Mutational analysis of an antibody Fv designed against a HicB family antitoxin

Target, a HicB family antitoxin from Lactobacillaceae (possibly a single domain): MVEKKSGNIALRIDPELHEKITRLAAADQRSVNSYITKVLEKNVENSSFEDRQFVGTTVPGRKINDKNGLVDVSGIYYRYLIEDNQKVDKTANYVILEASGNVLTLRKIEETN

Starting Fv: VH: EVKLVESGGGLVKLGGSLKLSCAASGFTFSEYSMSWVRQTPEKRLELVAAISGDGSNSYYPDTVKGLFTISRDNAKNTLYLQMSRLKSEDTALYYCTRMKGPDDDDDSKDYWGQGTSVTVSS VL: DIVLTQSTSSLSASLGDRVTITCRASQDVEGLLSWYQQRPDGTVKLLIYYAKKLASGVPSRFSGSGSGTDYSLTITNLEQEDIATYFCQQRYVGKIPTFGGGTKLEIK

Here is the predicted structure of the unmutated complex.
């Protein structure tokens, strides 16, 4: 039932996603191709119930360390990106918008009436 | 004066169930992640469950996933560990812990209770 | 899971000595490594976090070093109260924390 696949794959992605991947790859000292491969390998092997549970939950700003780039979720450390590179407000709450490997993208929750 | 006091340990038969409790005081309980760490008779330390301050996220190692459930009641300042289908390798001293967060804050420390003993017998 | 190996399970030393306890990780943990002291009465105390940072209230005769997969804890001017078992712990990003097997320190 299994056909042998080539190692070549063509992707069409949003230019904004391409830019984000390029930045993340550079931060990890990798080519874009190497970074994409790493992300795919991790998600194929590491697709777990807990990983999907992150998105949509909140993290208090006091759990974000803006000196070393770590955030604590349930006692587990992650790296993070703040949407639009905003500074961490330790008094605010953040929603987890997405998780890409060990990096969480966070958005500050503004208080509503 | 953070204080963590575990209870609910004891002798239980193979395949049985047990629920551990940890009474917390001296801090705003709902603001902190909590965890259970066990020490086996061979003296190895293993994290077996962790839960976020509001209870929305929890973590388990594969060895106990689907068998142990961590929960908390923030109104009662109490952490729980529900254990089911217990095996001999679950025999251990179970610690309630508040692990240090990522900050370098002087008041941010690890806190461990004295532990509650669980013995699983055949 | 990330496996931490403390190759020395037991160590004897004299008061005033310098001792070094090692910990090797099965993968790079990028300095997210802590050291814990467990006294004979079972009380557990964090000594070192982020490989090298001294936890609050810990005497400066304790220090940590290392990077990548290889880490160590050094105790200088050994005192009677240092009789304990020492565990390394990793808190690498995205991984459930794990502990080394421990190194028991005894005074000759």
């Amino acid at each position: 039932m299994v056909e042998k696949k080539s190692g070549n794959i063509a992707l069409r992605i949003d230019p904004e996603l391409h830019e984000k991947i390029t930045r993340l790859a550079a931060a990890d000292q990798r080519s874009v191709n190497s970074y994409i491969t790493k992300v795919l390998e991790k998600n194929v092997e590491n697709s777990s119930f807990e990983d999907r549970q992150f998105v949509g939950t909140t993290v208090p700003g006091r759990k974000i360390n803006d000196k070393n780039g770590l955030v604590d979720v349930s006692g587990i450390y992650y790296r993070y990106l703040i949407e639009d590179n905003q500074k961490v407000d330790k008094t605010a709450n953040y929603v987890i918008l997405e998780a890409s490997g060990n990096v969480l993208t966070l958005r500050k929750i503004e208080e509503t009436n | 004066e953070v204080k963590l006091v575990e209870s609910g340990g004891g002798l239980v038969k193979l395949g049985g169930s047990l629920k551990l409790s940890c009474a917390a005081s001296g801090f705003t309980f709902s603001e902190y992640s909590m965890s259970w760490v066990r020490q086996t008779p061979e003296k190895r330390l293993e994290l077996v469950a962790a839960i976020s301050g509001d209870g929305s996220n929890s973590y388990y190692p594969d060895t106990v996933k689907g068998l142990f459930t961590i929960s908390r009641d923030n109104a009662k300042n109490t952490l729980y560990l529900q254990m089911s289908r217990l095996k001999s390798e679950d025999t251990a001293l179970y610690y309630c812990t508040r692990m240090k967060g990522p900050d370098d804050d002087d008041d941010s420390k690890d806190y461990w209770g004295q532990g509650t003993s669980v013995t699983v017998s055949s | 899971d990330i496996v931490l190996t403390q190759s020395t399970s037991s160590l004897s030393a004299s008061l005033g000595d310098r001792v070094t306890i090692t910990c090797r990780a099965s993968q790079d943990v990028e300095g997210l490594l802590s050291w814990y002291q467990q006294r004979p009465d079972g009380t557990v105390k964090l000594l070192i976090y982020y490989a090298k940072k001294l936890a609050s209230g810990v005497p400066s005769r304790f220090s940590g070093s290392g990077s990548g997969t290889d880490y160590s804890l050094t105790i200088t001017n050994l005192e009677q109260e240092d009789i304990a078992t020492y565990f390394c712990q990793q808190r690498y990003v995205g991984k459930i924390p794990t502990f080394g097997g421990g190194t028991k320190l005894e005074i000759k």

The site comprised strand residues Thr57, Leu70, Asp72, Val73 and Ile76 to Arg79, the Ser74–Gly75 loop, helical Phe54, Arg62 and Lys63, and nearby loop residues including Asn65, Asn68, Lys90 and Asn102. Antibody residues carry H: or L: for the heavy or light chain and are numbered sequentially along each chain; target residues have no prefix. All structures and binding effects were computed, and would need confirming by experiment. Each design was made from, and compared with, the current lead, initially the starting Fv.

Design 1. H:Ile51→Leu/L:Lys95→Asn left predicted binding essentially unchanged. H:Ile51 in CDR-H2 had only grazed Ser74, and L:Lys95 in CDR-L3 had only grazed Ile76. Their replacements did the same, suggesting that neither side chain contributed much here. The starting Fv remained the current lead.

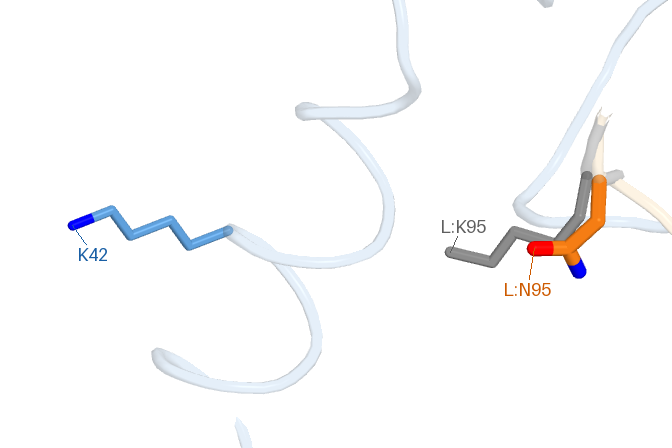
L:Lys95→Asn is shown with target Lys42, the old side chain in gray, the new one in orange and the target in blue. In every panel, a dashed line is a polar contact in that particular model; the discussion ignores those that don't recur across predictions.

Design 2. H:Asp54→Ser/H:Gly101→Arg was predicted to bind worse and was not kept. H:Asp54 had lain at the margin of Thr58, while H:Gly101 in CDR-H3 had brushed Asp72 and Tyr77. The mutant could not be placed reliably, so its contacts were unknown. A long, positive arginine may have been hard to accommodate near Arg62 and Lys63, although removing the aspartate could also have mattered.

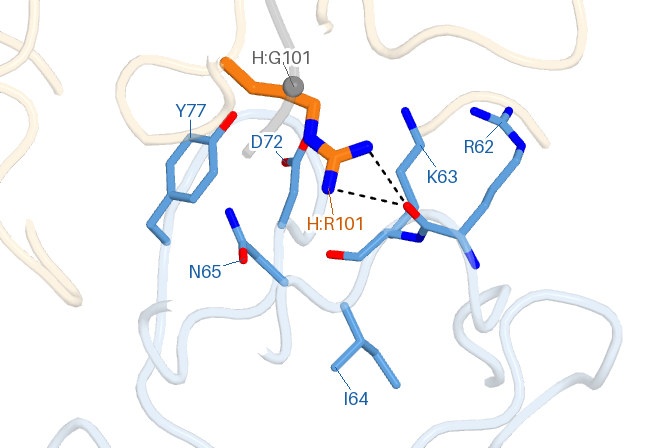
H:Gly101→Arg is shown with Arg62, Lys63, Asn65, Asp72 and Tyr77.

Design 3. With L:Leu32→Arg/L:Gly94→Ala, the modelled interaction was about as strong as before. L:Ala94 preserved the glycine's main-chain hydrogen bond with Tyr77, added packing on Tyr78 and Asn102, and formed a backbone hydrogen bond with Arg52. In CDR-L1, however, a slight contact with Leu70 gave way to a positive charge close to Arg79. The pose shifted: H:Glu31 gained a backbone hydrogen bond to Lys63, while H:Pro102 lost hold of Asn65 and Asp72. Favorable and unfavorable changes may have cancelled, and neither mutation was carried forward.

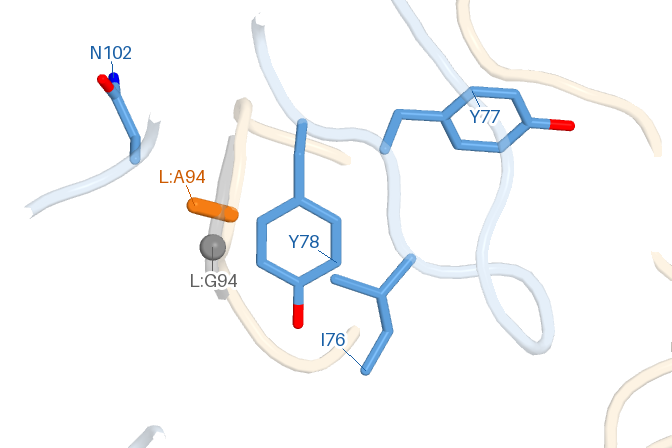
L:Gly94→Ala is shown with Ile76, Tyr77, Tyr78 and Asn102.

Design 4. L:Tyr50→Trp/L:Gly94→Asn gave a predicted loss. L:Tyr50 in CDR-L2 had hydrogen-bonded to Asn68 and rested against Leu70 and Tyr77, and L:Gly94 had paired with the Tyr77 backbone. No dependable structure emerged. Tryptophan lacks the tyrosine hydroxyl, and asparagine might crowd a close backbone approach, but the two effects could not be separated. Both mutations were dropped.

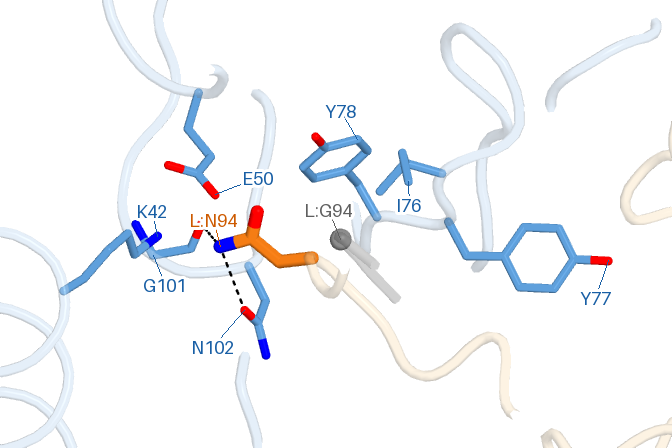
L:Gly94→Asn is shown with Ile76, Tyr77, Tyr78, Gly101 and Asn102.

Design 5. H:Ser33→Tyr/L:Ile96→Phe was a poorer predicted binder and was set aside. H:Ser33 in CDR-H1 had packed on Ser74, whereas L:Ile96 had scarcely reached Ile76. The mutant's binding mode was uncertain. An aromatic ring may have been too large for the space the serine occupied against the loop, though the phenylalanine also added bulk.

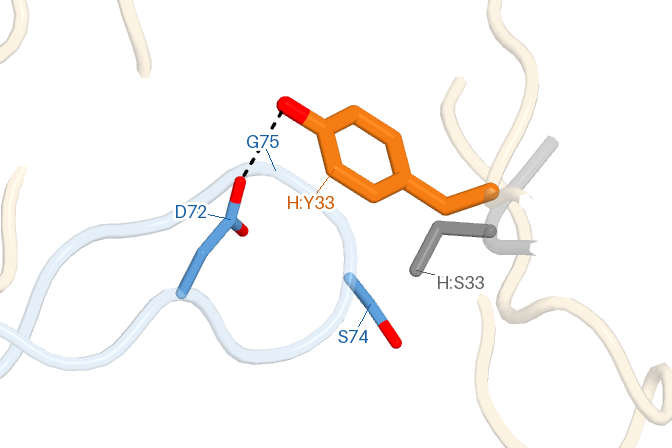
H:Ser33→Tyr is shown with Asp72, Ser74 and Gly75.

Design 6. H:Ser33→Thr/H:Asn57→Ile was predicted to bind better and became the current lead. Threonine, only a methyl group larger than serine, maintained the contact with Ser74. H:Asn57 in CDR-H2 had hydrogen-bonded to Thr57 and packed on Val73; isoleucine instead packed on Phe54, Thr57 and Ser74, keeping the backbone hydrogen bond to Ser74. Nearby H:Tyr59 gained packing on Ser74 and a hydrogen bond to its backbone. A nonpolar side chain plausibly suited the Phe54 patch, although neither mutation was tested alone.

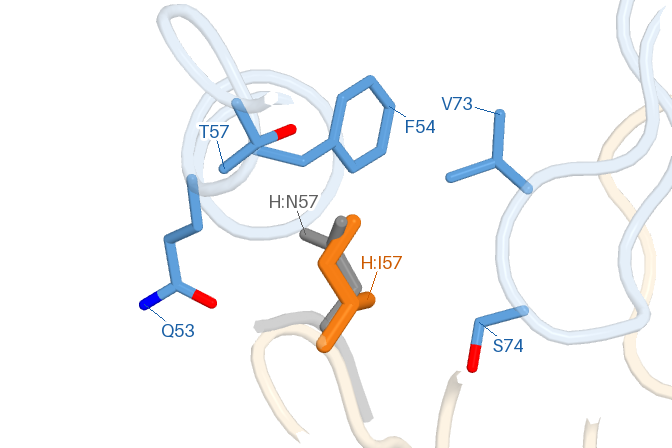
H:Asn57→Ile is shown with Phe54, Thr57, Val73 and Ser74.

Design 7. L:Leu32→Tyr/L:Val93→Tyr made the modelled interaction much weaker. In the current lead, L:Leu32 packed on Leu70, and L:Val93 in CDR-L3 sat against Tyr78, Arg79 and Asn102. No trustworthy complex was obtained with the tyrosines. Either ring could have overfilled a space suited to an aliphatic side chain, and neither was retained.

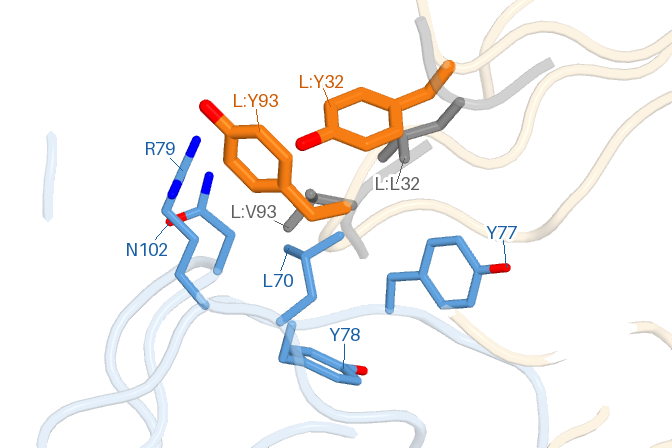
L:Leu32→Tyr and L:Val93→Tyr are shown with Leu70, Tyr77, Tyr78, Arg79 and Asn102.

Design 8. L:Lys52→Ser/L:Val93→Pro made no appreciable difference to predicted binding, and the current lead stood. Neither residue at L:52 made steady contact with the target. L:Pro93 reproduced the valine's packing, also reached Leu70, and formed a backbone hydrogen bond with Asn102, suggesting that another compact nonpolar residue could serve here. Elsewhere, H:Ala50 gained a backbone hydrogen bond to Ser74 and H:Ile57 reached Val73, while H:Tyr59 lost its Ser74 contacts and H:Pro102 left Lys63.

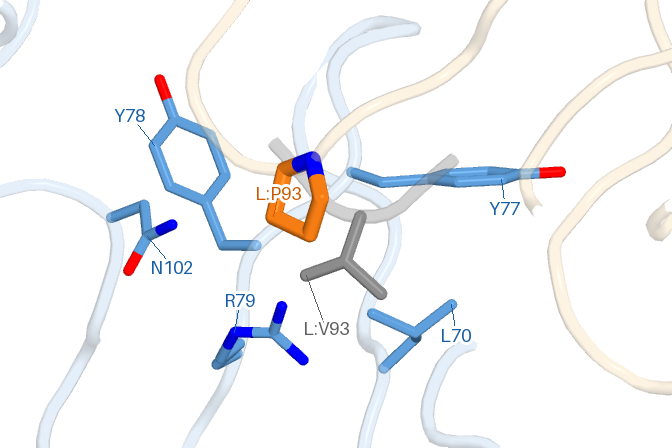
L:Val93→Pro is shown with Leu70, Tyr78, Arg79 and Asn102.

Design 9. H:Asp103→Ile/L:Val93→Tyr produced a large predicted loss and was discarded. Isoleucine could not supply the salt bridge that H:Asp103 in CDR-H3 had made with Lys90, and tyrosine again replaced the compact valine beside Tyr78. The mutant's position on the target was unresolved. Sharing L:Tyr93 with design 7 cast suspicion on that residue, without excluding a cost from the missing charge.

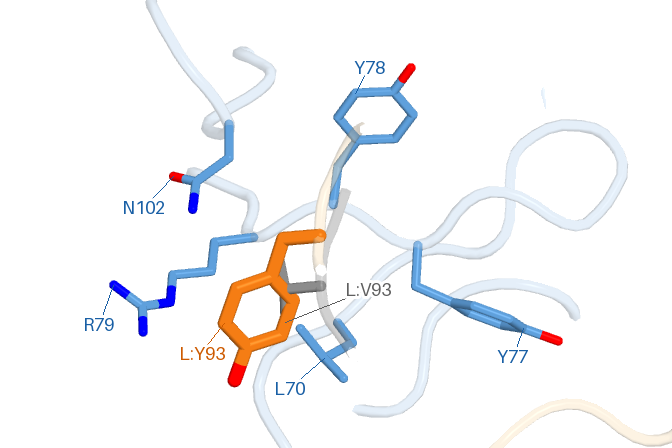
L:Val93→Tyr is shown with Tyr77, Tyr78, Arg79 and Asn102.

Design 10. H:Tyr32→Glu/L:Gly94→Ala was a better predicted binder, and both mutations were carried forward. H:Tyr32 in CDR-H1 had made no steady contact; glutamate only grazed Lys63, but brought a negative charge toward that basic patch. L:Ala94 again kept the main-chain bond with Tyr77 and added packing on Tyr78 and Asn102, and L:Lys95 gained a salt bridge with Glu45. The alanine's methyl may have filled a small gap, but its share was uncertain, since it had accompanied no net change in design 3.

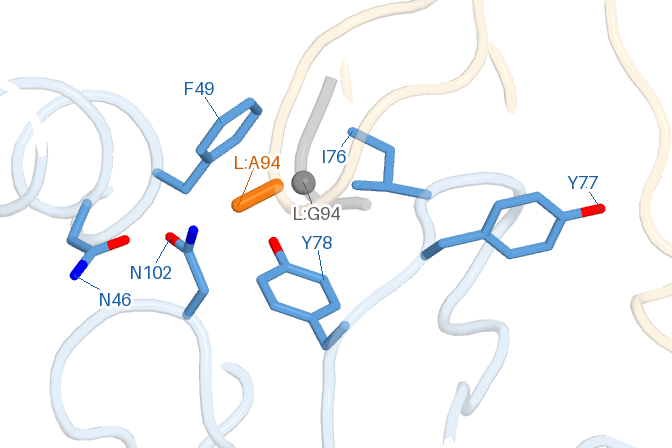
L:Gly94→Ala is shown with Phe49, Tyr77, Tyr78 and Asn102.

Design 11. H:Ser52→Leu/L:Arg91→Gly was predicted to bind far worse and was not adopted. H:Ser52 in CDR-H2 had packed on Ser74 and shared a backbone hydrogen bond with it. L:Arg91 in CDR-L3 had formed a salt bridge with Asp72, hydrogen-bonded to Tyr77 and the Gly75 backbone, and packed on Tyr77. The mutant had no reliable binding geometry. Glycine could replace none of those side-chain interactions, and leucine may also have crowded the loop.

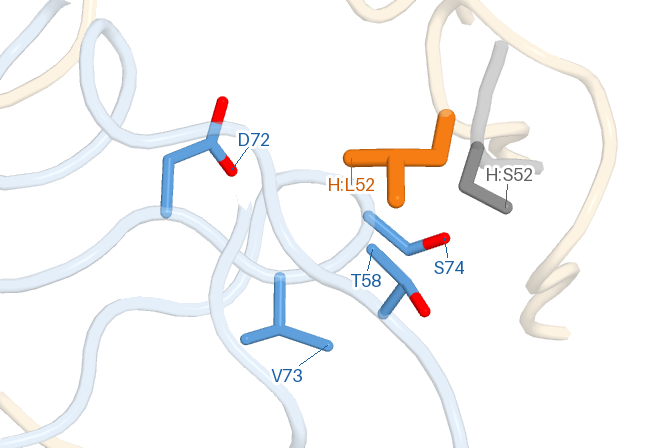
H:Ser52→Leu is shown with Thr58, Asp72, Val73 and Ser74.

Design 12. H:Ile57→Leu/H:Tyr59→Pro gave a predicted gain and became the current lead. Leucine kept the isoleucine's packing on Phe54 and Thr57 but gave up Val73 and Ser74, including the backbone hydrogen bond. Proline packed on Ser74 and Ile76, as tyrosine had, and H:Ser52 lost its backbone hydrogen bond to Ser74. The contacts therefore did not explain the improvement; a better fit or a stiffer CDR-H2 was possible.

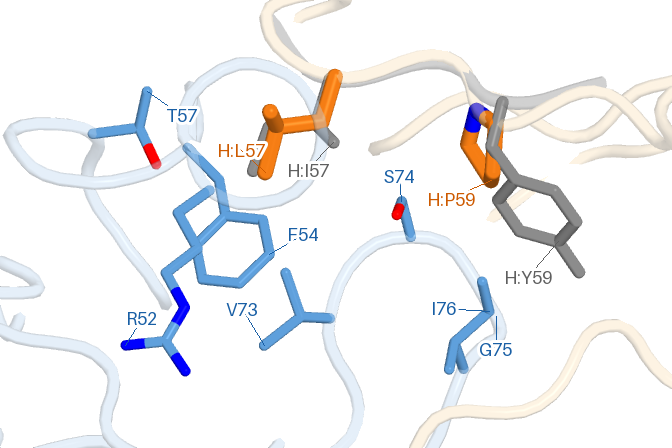
H:Ile57→Leu and H:Tyr59→Pro are shown with Phe54, Thr57, Val73, Ser74 and Ile76.

Design 13. With H:Ser52→Pro/L:Ile96→Val, the modelled interaction became far weaker, and the pair was dropped. Proline still packed on Ser74, and L:96 exchanged a marginal contact with Ile76 for packing on Phe49. H:Leu57 lost Thr57 and L:Leu32 lost Leu70, but H:Leu57 gained a backbone hydrogen bond to Ser74, and H:Pro102 and L:Val93 reached Tyr77. These exchanges hardly accounted for so large an effect. Proline may have strained CDR-H2 at this position.

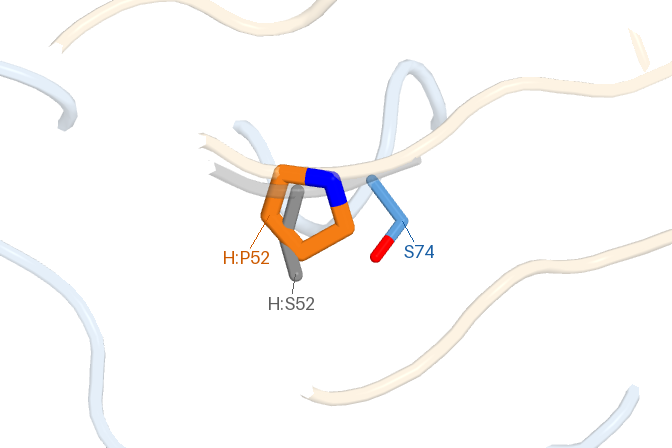
H:Ser52→Pro is shown with Ser74.

Design 14. L:Leu32→Ile/L:Tyr50→Glu weakened the modelled interaction and was not kept. Isoleucine packed on Tyr77 in place of Leu70. Glutamate retained the hydrogen bond to Asn68 but lost the tyrosine's packing on Tyr77, while a salt bridge with Arg62 passed from H:Glu32 to H:Glu31. With polar contacts largely conserved, poorer nonpolar coverage of Leu70 and Tyr77 was a plausible cause.

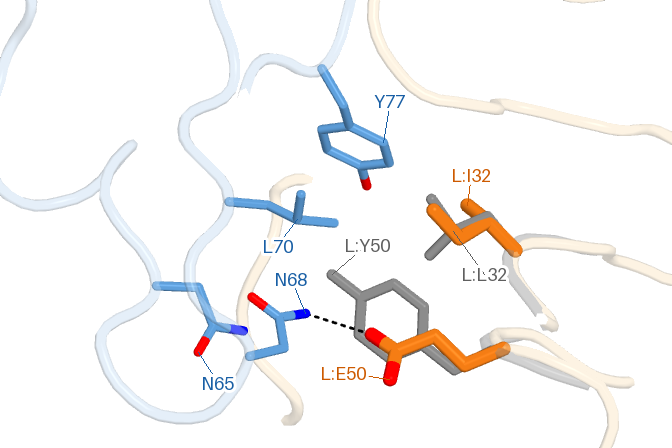
L:Leu32→Ile and L:Tyr50→Glu are shown with Asn68, Leu70 and Tyr77.

Design 15. H:Pro102→Lys/H:Asp103→Asn was a much poorer predicted binder and was not retained. H:Pro102 had packed on Lys63, Asn65 and Asp72, with a backbone hydrogen bond to Asn65; lysine merely brushed Tyr77. H:Asn103 contacted Asn65 and hydrogen-bonded to the Lys63 backbone, leaving H:Asp105 to take over the Lys90 salt bridge. H:Asp104 reached Lys67, but L:Arg91 lost its hydrogen bond to Tyr77. CDR-H3 appeared to have rearranged, perhaps because it lost the proline's rigidity and became less negative beside a basic surface.

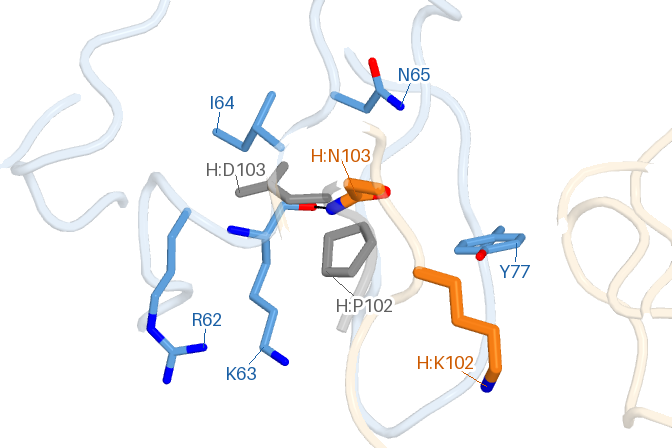
H:Pro102→Lys and H:Asp103→Asn are shown with Arg62, Lys63, Asn65 and Tyr77, the old binder superimposed on the new pose.

Design 12 was the best overall. It carried H:Tyr32→Glu/H:Ser33→Thr/H:Asn57→Leu/H:Tyr59→Pro/L:Gly94→Ala, had a confidently modelled interface, and was predicted to bind far better than the starting Fv.

Final Fv: VH: EVKLVESGGGLVKLGGSLKLSCAASGFTFSEETMSWVRQTPEKRLELVAAISGDGSLSPYPDTVKGLFTISRDNAKNTLYLQMSRLKSEDTALYYCTRMKGPDDDDDSKDYWGQGTSVTVSS VL: DIVLTQSTSSLSASLGDRVTITCRASQDVEGLLSWYQQRPDGTVKLLIYYAKKLASGVPSRFSGSGSGTDYSLTITNLEQEDIATYFCQQRYVAKIPTFGGGTKLEIK

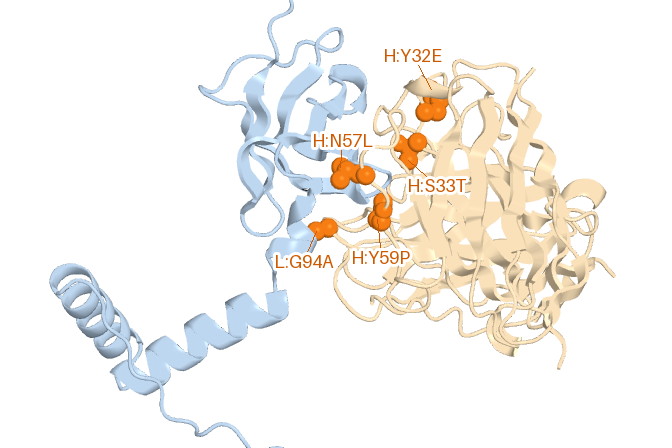
The whole final complex is shown with the target in pale blue, the Fv in pale orange and side chains differing from the start as orange spheres.

The predictions favored close, compact packing along Ser74 to Tyr78: small residues at H:33 and H:52, proline at H:59, valine or proline at L:93, and alanine at L:94, backbone-paired with Tyr77. They also favored an aliphatic H:57 against Phe54, leucine at L:32 against Leu70, and tyrosine at L:50 bridging Asn68 and Tyr77. L:Arg91 and H:Pro102 held extensive contacts around Asp72, while acidic residues met the surrounding positive charges: H:Glu32 with Arg62 and Lys63, H:Asp103 with Lys90, and L:Glu30 with Arg79.

The predictions argued against aromatic bulk at H:33 or L:93, added positive charge in CDR-H3, and replacement of H:Ser52, L:Tyr50 or L:Arg91. Because every design combined mutations, these preferences for individual positions remained inferences.